Mutating a nanobody against a bacterial RelE/ParE family toxin

The target was a bacterial RelE/ParE family toxin from a type II toxin-antitoxin system: MNNVKEYRVITTPTFEREMKKLLKRNPRAAEQTEQLLEFLKTDPYNRSGMRDIKKLTDVKEGEGQWRIRTGNYRVRYDIIGEEVVLHFVGHRR

Here is the starting nanobody, numbered sequentially rather than by an antibody scheme: QVQLQESGGGLVQAGGSLRLSCAASGSTFFLSDWTWYRQAPGKQREWVATMGRNGPAEYASSVEGRFTLSRDNAKNTVYLQMNSLKPEDTAVYYCNLDLFGVDYWGQGTQVTVSS

The predicted pose of the binder on its target:
């Protein structure tokens, strides 16, 4: 099998606002975070185990059940069909 | 910091072709929207084409079928392939990059199409 499934990565207004703030405050962190999200185009369930990803069982679908972490930041997202919906980015503390 | 460098403009006869490039320095952002605008002397700046983060490229009706926008993420560059050029395509072409609501602009590149 040579097929590679790709997901569309969709942003929300909240995610956009937080990334804009991060880009202005810490451009390197914004870059690193955004580059990590490219992984979600092919493996948002983390079937490869290559990333620090968790499914949060106490969160409703549509409110960011999944979390990927990079350094001091984390991004919450949902997987809906062939789309990955990015809900927000924040400092892990 | 992101900086844009346009290139590929010049003088060409009607019916000819040019390929414009817009290279972004610094990091690559895949969640980005790229837009070409143009402005002819004495006219308002006009939207030409947009490559959105999730959609296919979209074009102004005046250029659809003649211009093709493409993206090379490895080179952090977008291209505007301009075929079947007409004198009315004469303008300064500007590249715009939108990252999360922050706009970056190039200085523009002149395209002149002689009859």
């Amino acid at each position: 099998m040579n097929n590679v499934k790709e997901y569309r990565v969709i942003t929300t207004p909240t995610f956009e606002r937080e990334m804009k703030k991060l880009l202005k405050r810490n451009p390197r962190a914004a870059e690193q975070t955004e580059q990590l999200l490219e992984f979600l185009k092919t493996d948002p369930y983390n079937r490869s185990g290559m990333r620090d990803i968790k499914k949060l069982t106490d969160v409703k679908e549509g409110e960011g059940q999944w979390r990927i972490r990079t350094g001091n930041y984390r991004v919450r997202y949902d997987i809906i069909g062939e789309e990955v919906v990015l809900h927000f980015v924040g400092h892990r503390r | 910091q992101v900086q844009l460098q346009e290139s590929g403009g010049g003088l060409v006869q009607a019916g000819g072709s040019l390929r414009l490039s817009c290279a972004a320095s610094g990091s690559t952002f895949f969640l980005s929207d790229w837009t070409w605008y143009r402005q002819a002397p004495g006219k308002q700046r006009e939207w030409v084409a947009t490559m959105g983060r999730n959609g296919p490229a979209e074009y102004a009706s005046s250029v659809e079928g003649r211009f093709t926008l493409s993206r090379d993420n490895a080179k952090n560059t977008v291209y505007l392939q301009m075929n079947s050029l007409k004198p009315e395509d004469t303008a300064v072409y500007y590249c715009n990059l939108d990252l999360f609501g922050v706009d970056y602009w190039g200085q523009g590149t002149q395209v002149t199409v002689s009859s």

Every structure and every effect on binding here was predicted by computer, not measured.

We begin with F29G, N54D, F100Y and V102I, which together left predicted binding about the same. D54 traded a hydrogen bond to the toxin's V9 backbone for a salt bridge with its R8, Y100 hydrogen-bonded to toxin E34, and I102 reached toxin K24. But F29's packing disappeared, as did CDR1's backbone hydrogen bonds to E34. Gains and losses may have cancelled, and the starting design remained our best so far, the incumbent.

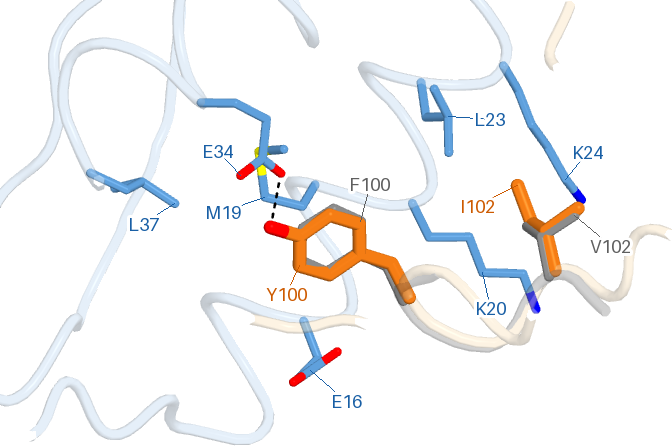
F100Y and V102I near toxin K20, K24 and E34, with old side chains gray, new ones orange and toxin residues blue. Throughout, dashed lines are the polar contacts of just the one model drawn; the text goes by what most predictions agree on, which may be fewer bonds.

F29N with F30Y was predicted to weaken binding. In the incumbent, F29 lay against toxin E31 and E34, and F30 against toxin V9, E34, L37, E38 and K41. The mutant could not be placed reliably, so we can only suspect that added polarity suited those sites poorly.

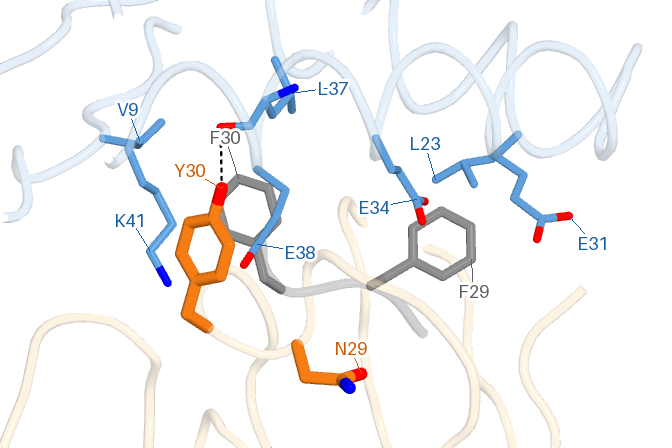
F29N and F30Y beside toxin V9, E31, E34 and L37.

The mutant carrying T28L, F29S, F100Y and Y104H was predicted to bind far worse. It lacked the F29 ring and altered the one resting on toxin M19 and K20, whereas T28 and Y104 had only grazed the toxin. With no trustworthy pose, no single mutation could be blamed.

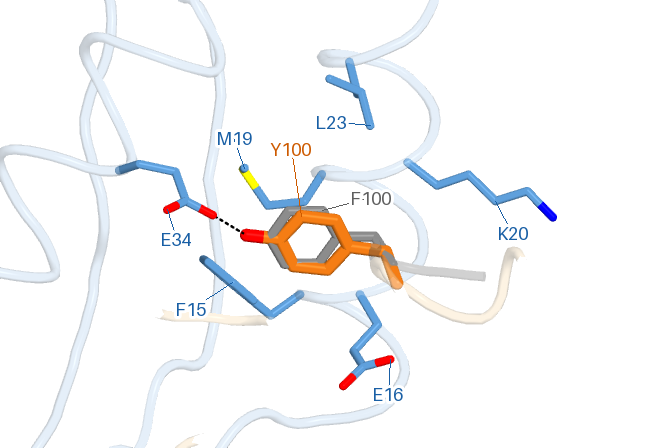
F100Y with toxin M19, K20 and E34.

S27L and L31Q sharply weakened predicted binding. S27 had hydrogen-bonded to toxin E31, and L31 had nestled against toxin V9, T11 and E34. The new pose was uncertain, but leucine cannot replace a hydroxyl's hydrogen bond, and glutamine may have been too polar for position 31.

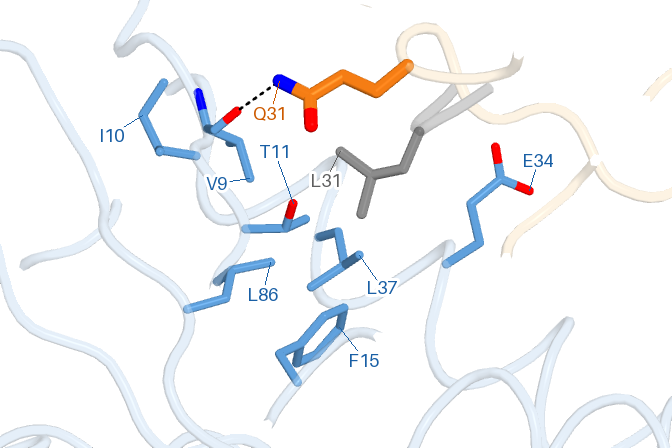
L31Q among toxin V9, T11, E34 and L37.

At the same positions, S27G and L31F were predicted to weaken binding, again leaving the pose unsettled. Phenylalanine is hydrophobic like leucine, so perhaps shape mattered beside toxin V9 and T11, although losing the serine could also explain both results.

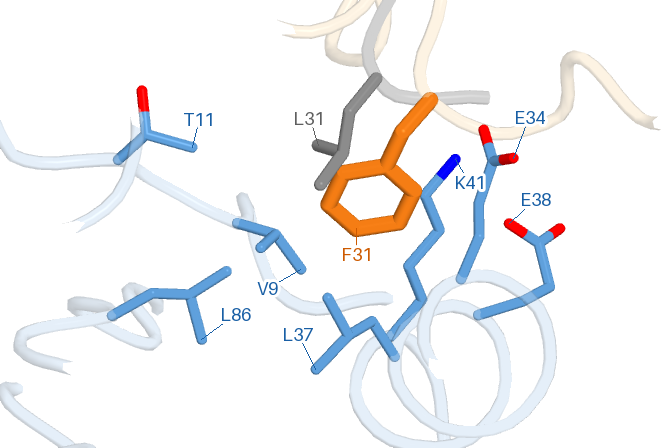
L31F near toxin V9, T11 and L37.

Next came R53G with Y104D, and predicted binding fell. R53 had formed a salt bridge with toxin E16 and a hydrogen bond with toxin T11, while Y104 had brushed toxin L23. Neither replacement kept a steady contact, and nanobody L31 also lost some of its hold. The missing charge pair was a plausible cause.

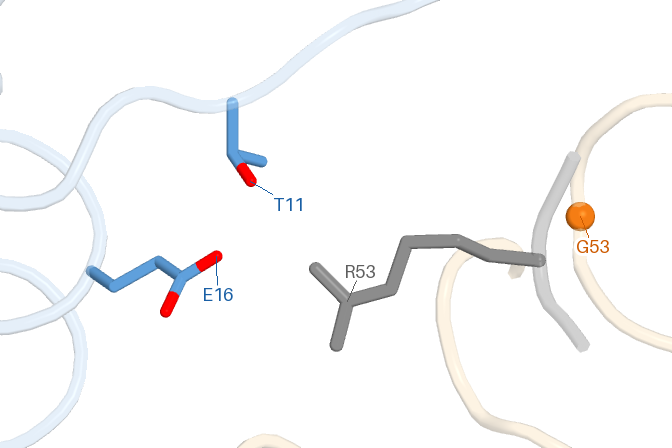
R53G opposite toxin T11 and E16.

Combining F29A, F30H, N54G and L99Q gave a mutant predicted to bind much worse, with no dependable pose. It gave up both CDR1 phenylalanines, which had covered the toxin's helical surface from E31 to K41. Lost hydrophobic packing was a reasonable guess, though the other mutations may have contributed.

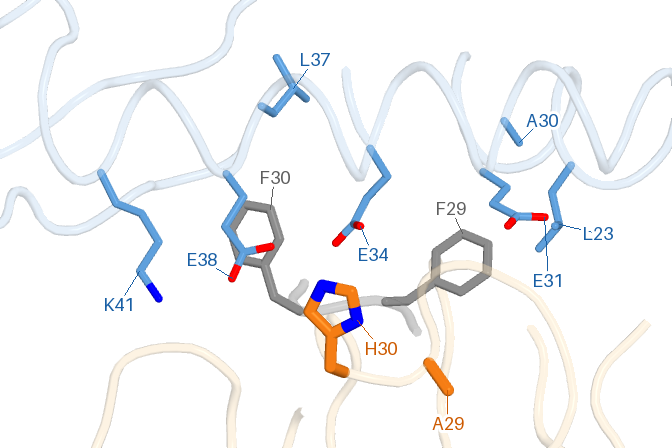
F29A and F30H, overlaid on the incumbent's pose, near toxin E31, E34, L37 and K41.

T28N with V102I was predicted to strengthen binding. T28 had scarcely met the toxin, whereas N28 made a backbone hydrogen bond to its E31. Isoleucine, one carbon larger than valine, kept toxin K20 and L23 and extended to K24; remember that a lysine's hydrocarbon stem offers good packing. Nanobody F29 also gained contact with L23. Either mutation could have helped, and this mutant became the incumbent.

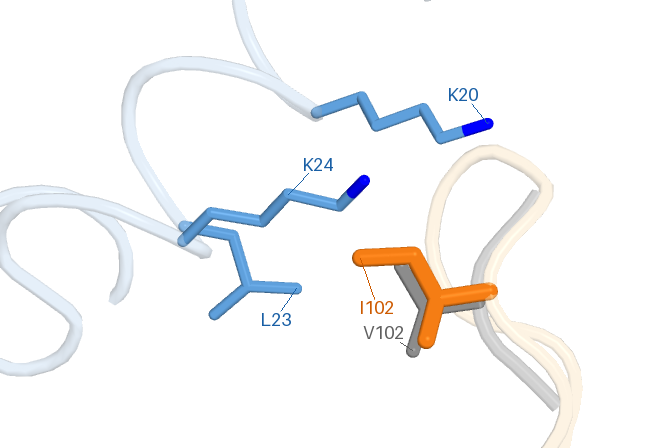
V102I against toxin K20, L23 and K24.

On that background, R53K and F100W caused a large drop in predicted binding. Tryptophan kept phenylalanine's partners, added toxin T11, F15 and L37, and hydrogen-bonded to toxin E34. However, K53 lost the salt bridge to toxin E16, N28 lost its bond to toxin E31, and F29 came off toxin L23 and A30. A richer contact in one place apparently did not cover the losses elsewhere.

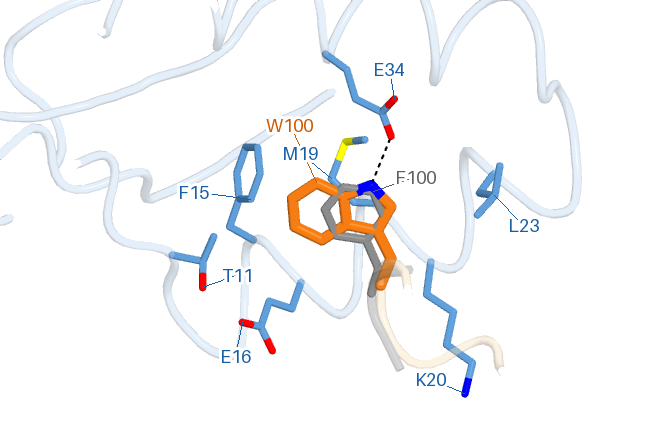
F100W surrounded by toxin T11, F15, M19 and E34.

With L31I and N54W, the nanobody was predicted to bind worse. N54 had leaned on toxin R8, and W54 spread along the strand from R8 to T11, but I31 lost leucine's contact with toxin V9. Branching nearer the backbone may have fitted poorly, though the tryptophan could have carried its own cost.

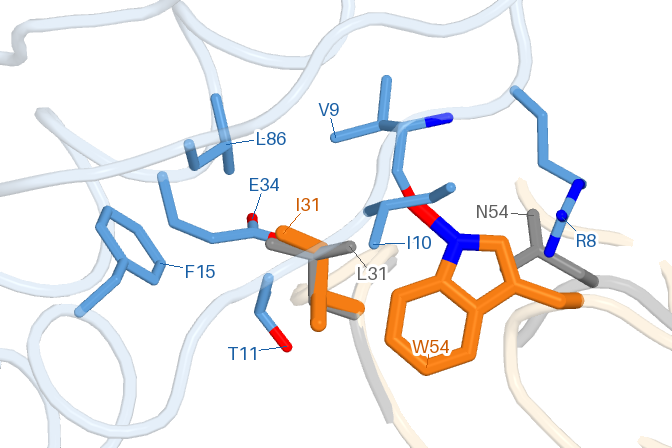
L31I and N54W along toxin R8, V9, I10 and T11.

F100Y, paired with the reversion I102V, lowered predicted binding. Tyrosine kept the old ring's packing and added a hydrogen bond to toxin E34, while valine fell short of toxin K24. That hinted that isoleucine's reach was useful, or that the hydroxyl did not repay its burial.

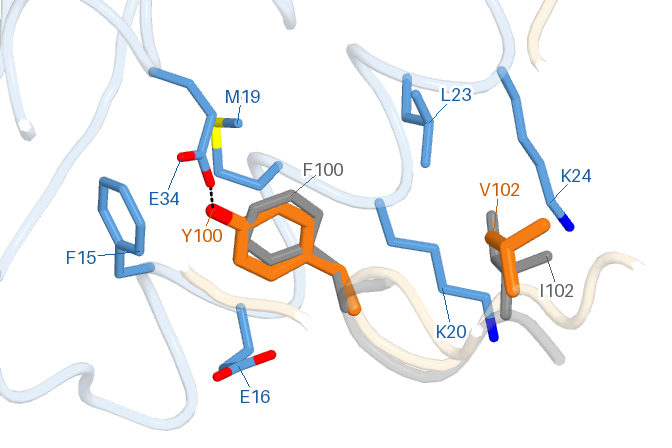
F100Y and I102V with toxin K20, K24 and E34.

For F30N with G101Y, the prediction was far weaker binding, and no reliable pose emerged. Asparagine probably could not replace the ring lying across toxin V9 and L37, and tyrosine may have been crowded where glycine had just skimmed toxin K20.

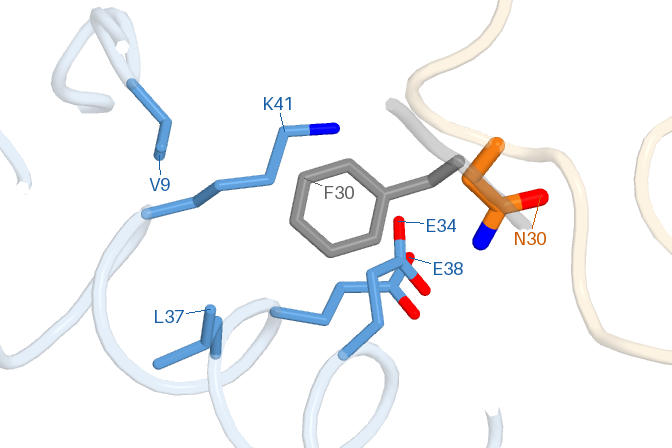
F30N, overlaid on the incumbent's pose, beside toxin V9, L37 and K41.

Then came F29G, E58K, L99R and F100W, together predicted to strengthen binding. R99 kept leucine's contact with toxin L23 and added a salt bridge to toxin E34. W100 donated a hydrogen bond to that same glutamate and extended the ring's packing to toxin F15 and L37. G29 gave up F29's contacts, position 58 still had no steady partner, and N28 switched its hydrogen bonding from toxin E31 to E38. Why did tryptophan fare differently here? Perhaps retaining R53 mattered, or removing F29 made room around E34, but nothing separated these explanations. All four mutations entered the new incumbent.

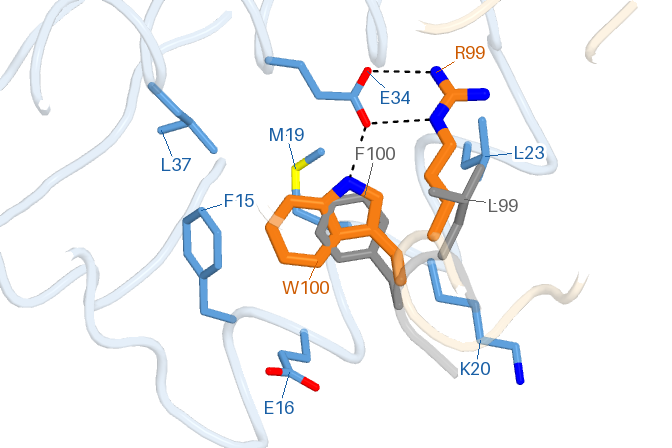
L99R and F100W near toxin F15, L23, E34 and L37.

N28I and R53K were predicted to weaken binding. Isoleucine could not keep asparagine's hydrogen bond to toxin E38, and the shorter lysine lost arginine's salt bridge to toxin E16 and its backbone bond to toxin K41. Extra CDR1 packing on toxin V9 and T11 seemingly did not compensate.

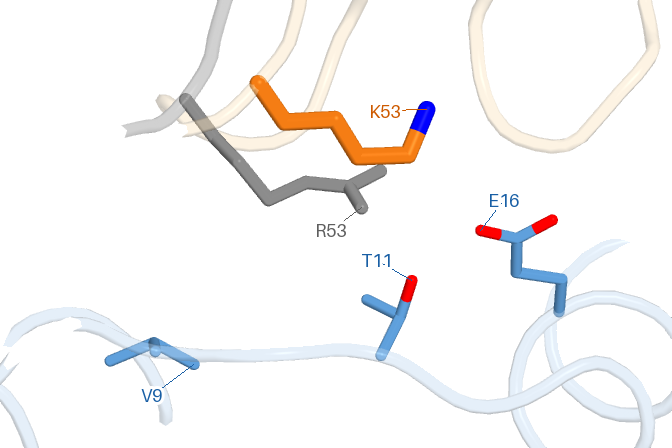
R53K facing toxin V9, T11 and E16.

A mutant with R53D, N54A, R99L and Y104F was predicted to bind worse. The salt bridges to toxin E16 and E34 both vanished, and A54 let go of toxin R8 and V9. F104 settled against toxin L23 and CDR1 found new hydrogen bonds to E34, but these were probably poor substitutes for complementary charges.

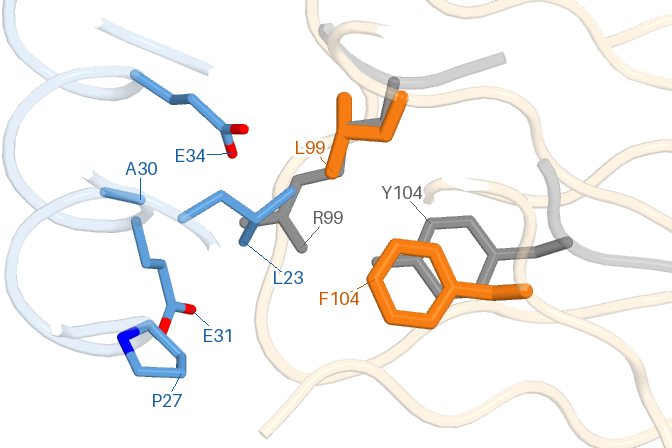
R99L and Y104F beside toxin L23, E31 and E34.

S32V with R53K improved predicted binding and became the incumbent. This time lysine preserved the salt bridge to toxin E16. Nanobody S27 and F30 regained packing on toxin E31 and V9, respectively, while N28 lost toxin E38 and L31 lost toxin L37. Position 32 made no steady contact before or after, so the contacts did not really explain the gain. Valine may have acted by shaping CDR1.

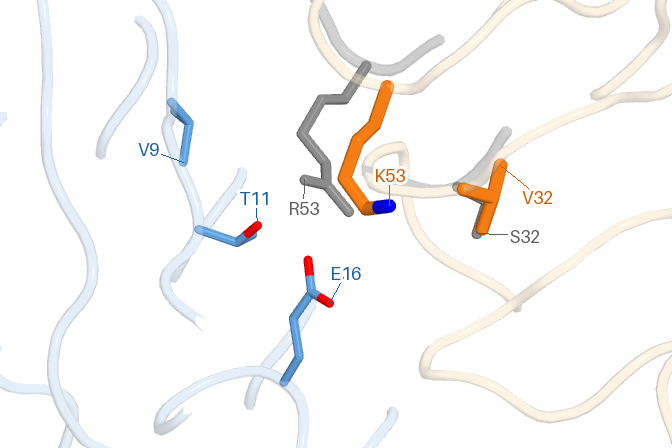
S32V and R53K with toxin V9, T11 and E16.

That incumbent was the best design overall, with a confidently modelled interface and far better predicted binding than the start. It carried T28N, F29G, S32V, R53K, E58K, L99R, F100W and V102I: QVQLQESGGGLVQAGGSLRLSCAASGSNGFLVDWTWYRQAPGKQREWVATMGKNGPAKYASSVEGRFTLSRDNAKNTVYLQMNSLKPEDTAVYYCNLDRWGIDYWGQGTQVTVSS

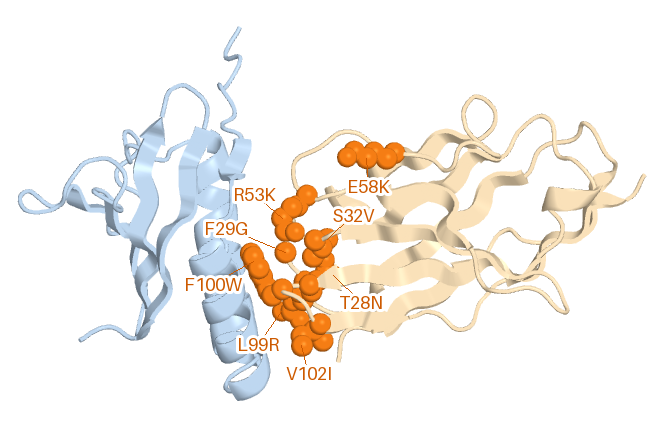
The final complex, with the toxin pale blue, the nanobody pale orange and side chains that differ from the start as orange spheres.

So what did this toxin want from a binder? The predictions favored hydrophobic packing supported by well-placed positive charges. In CDR1, that meant phenylalanine at 30 against toxin V9, L37, E38 and K41, leucine at 31 against toxin V9 and T11, and a small serine at 27 beside toxin E31. In CDR3, it meant tryptophan at 100, spanning toxin F15, M19 and L37 while hydrogen-bonding to E34, and isoleucine at 102 against toxin K20, L23 and K24. The charges came from arginine at 99, paired with toxin E34, and a basic residue at 53 that actually reached toxin E16.

The predictions disfavored mutants that made position 30 more polar, replaced L31 or broke those salt bridges, even when contacts appeared elsewhere. Because mutations always arrived in groups, these preferences were inferences. F100W and R53K each appeared in both better and worse mutants, so avoid judging a side chain apart from the company it keeps.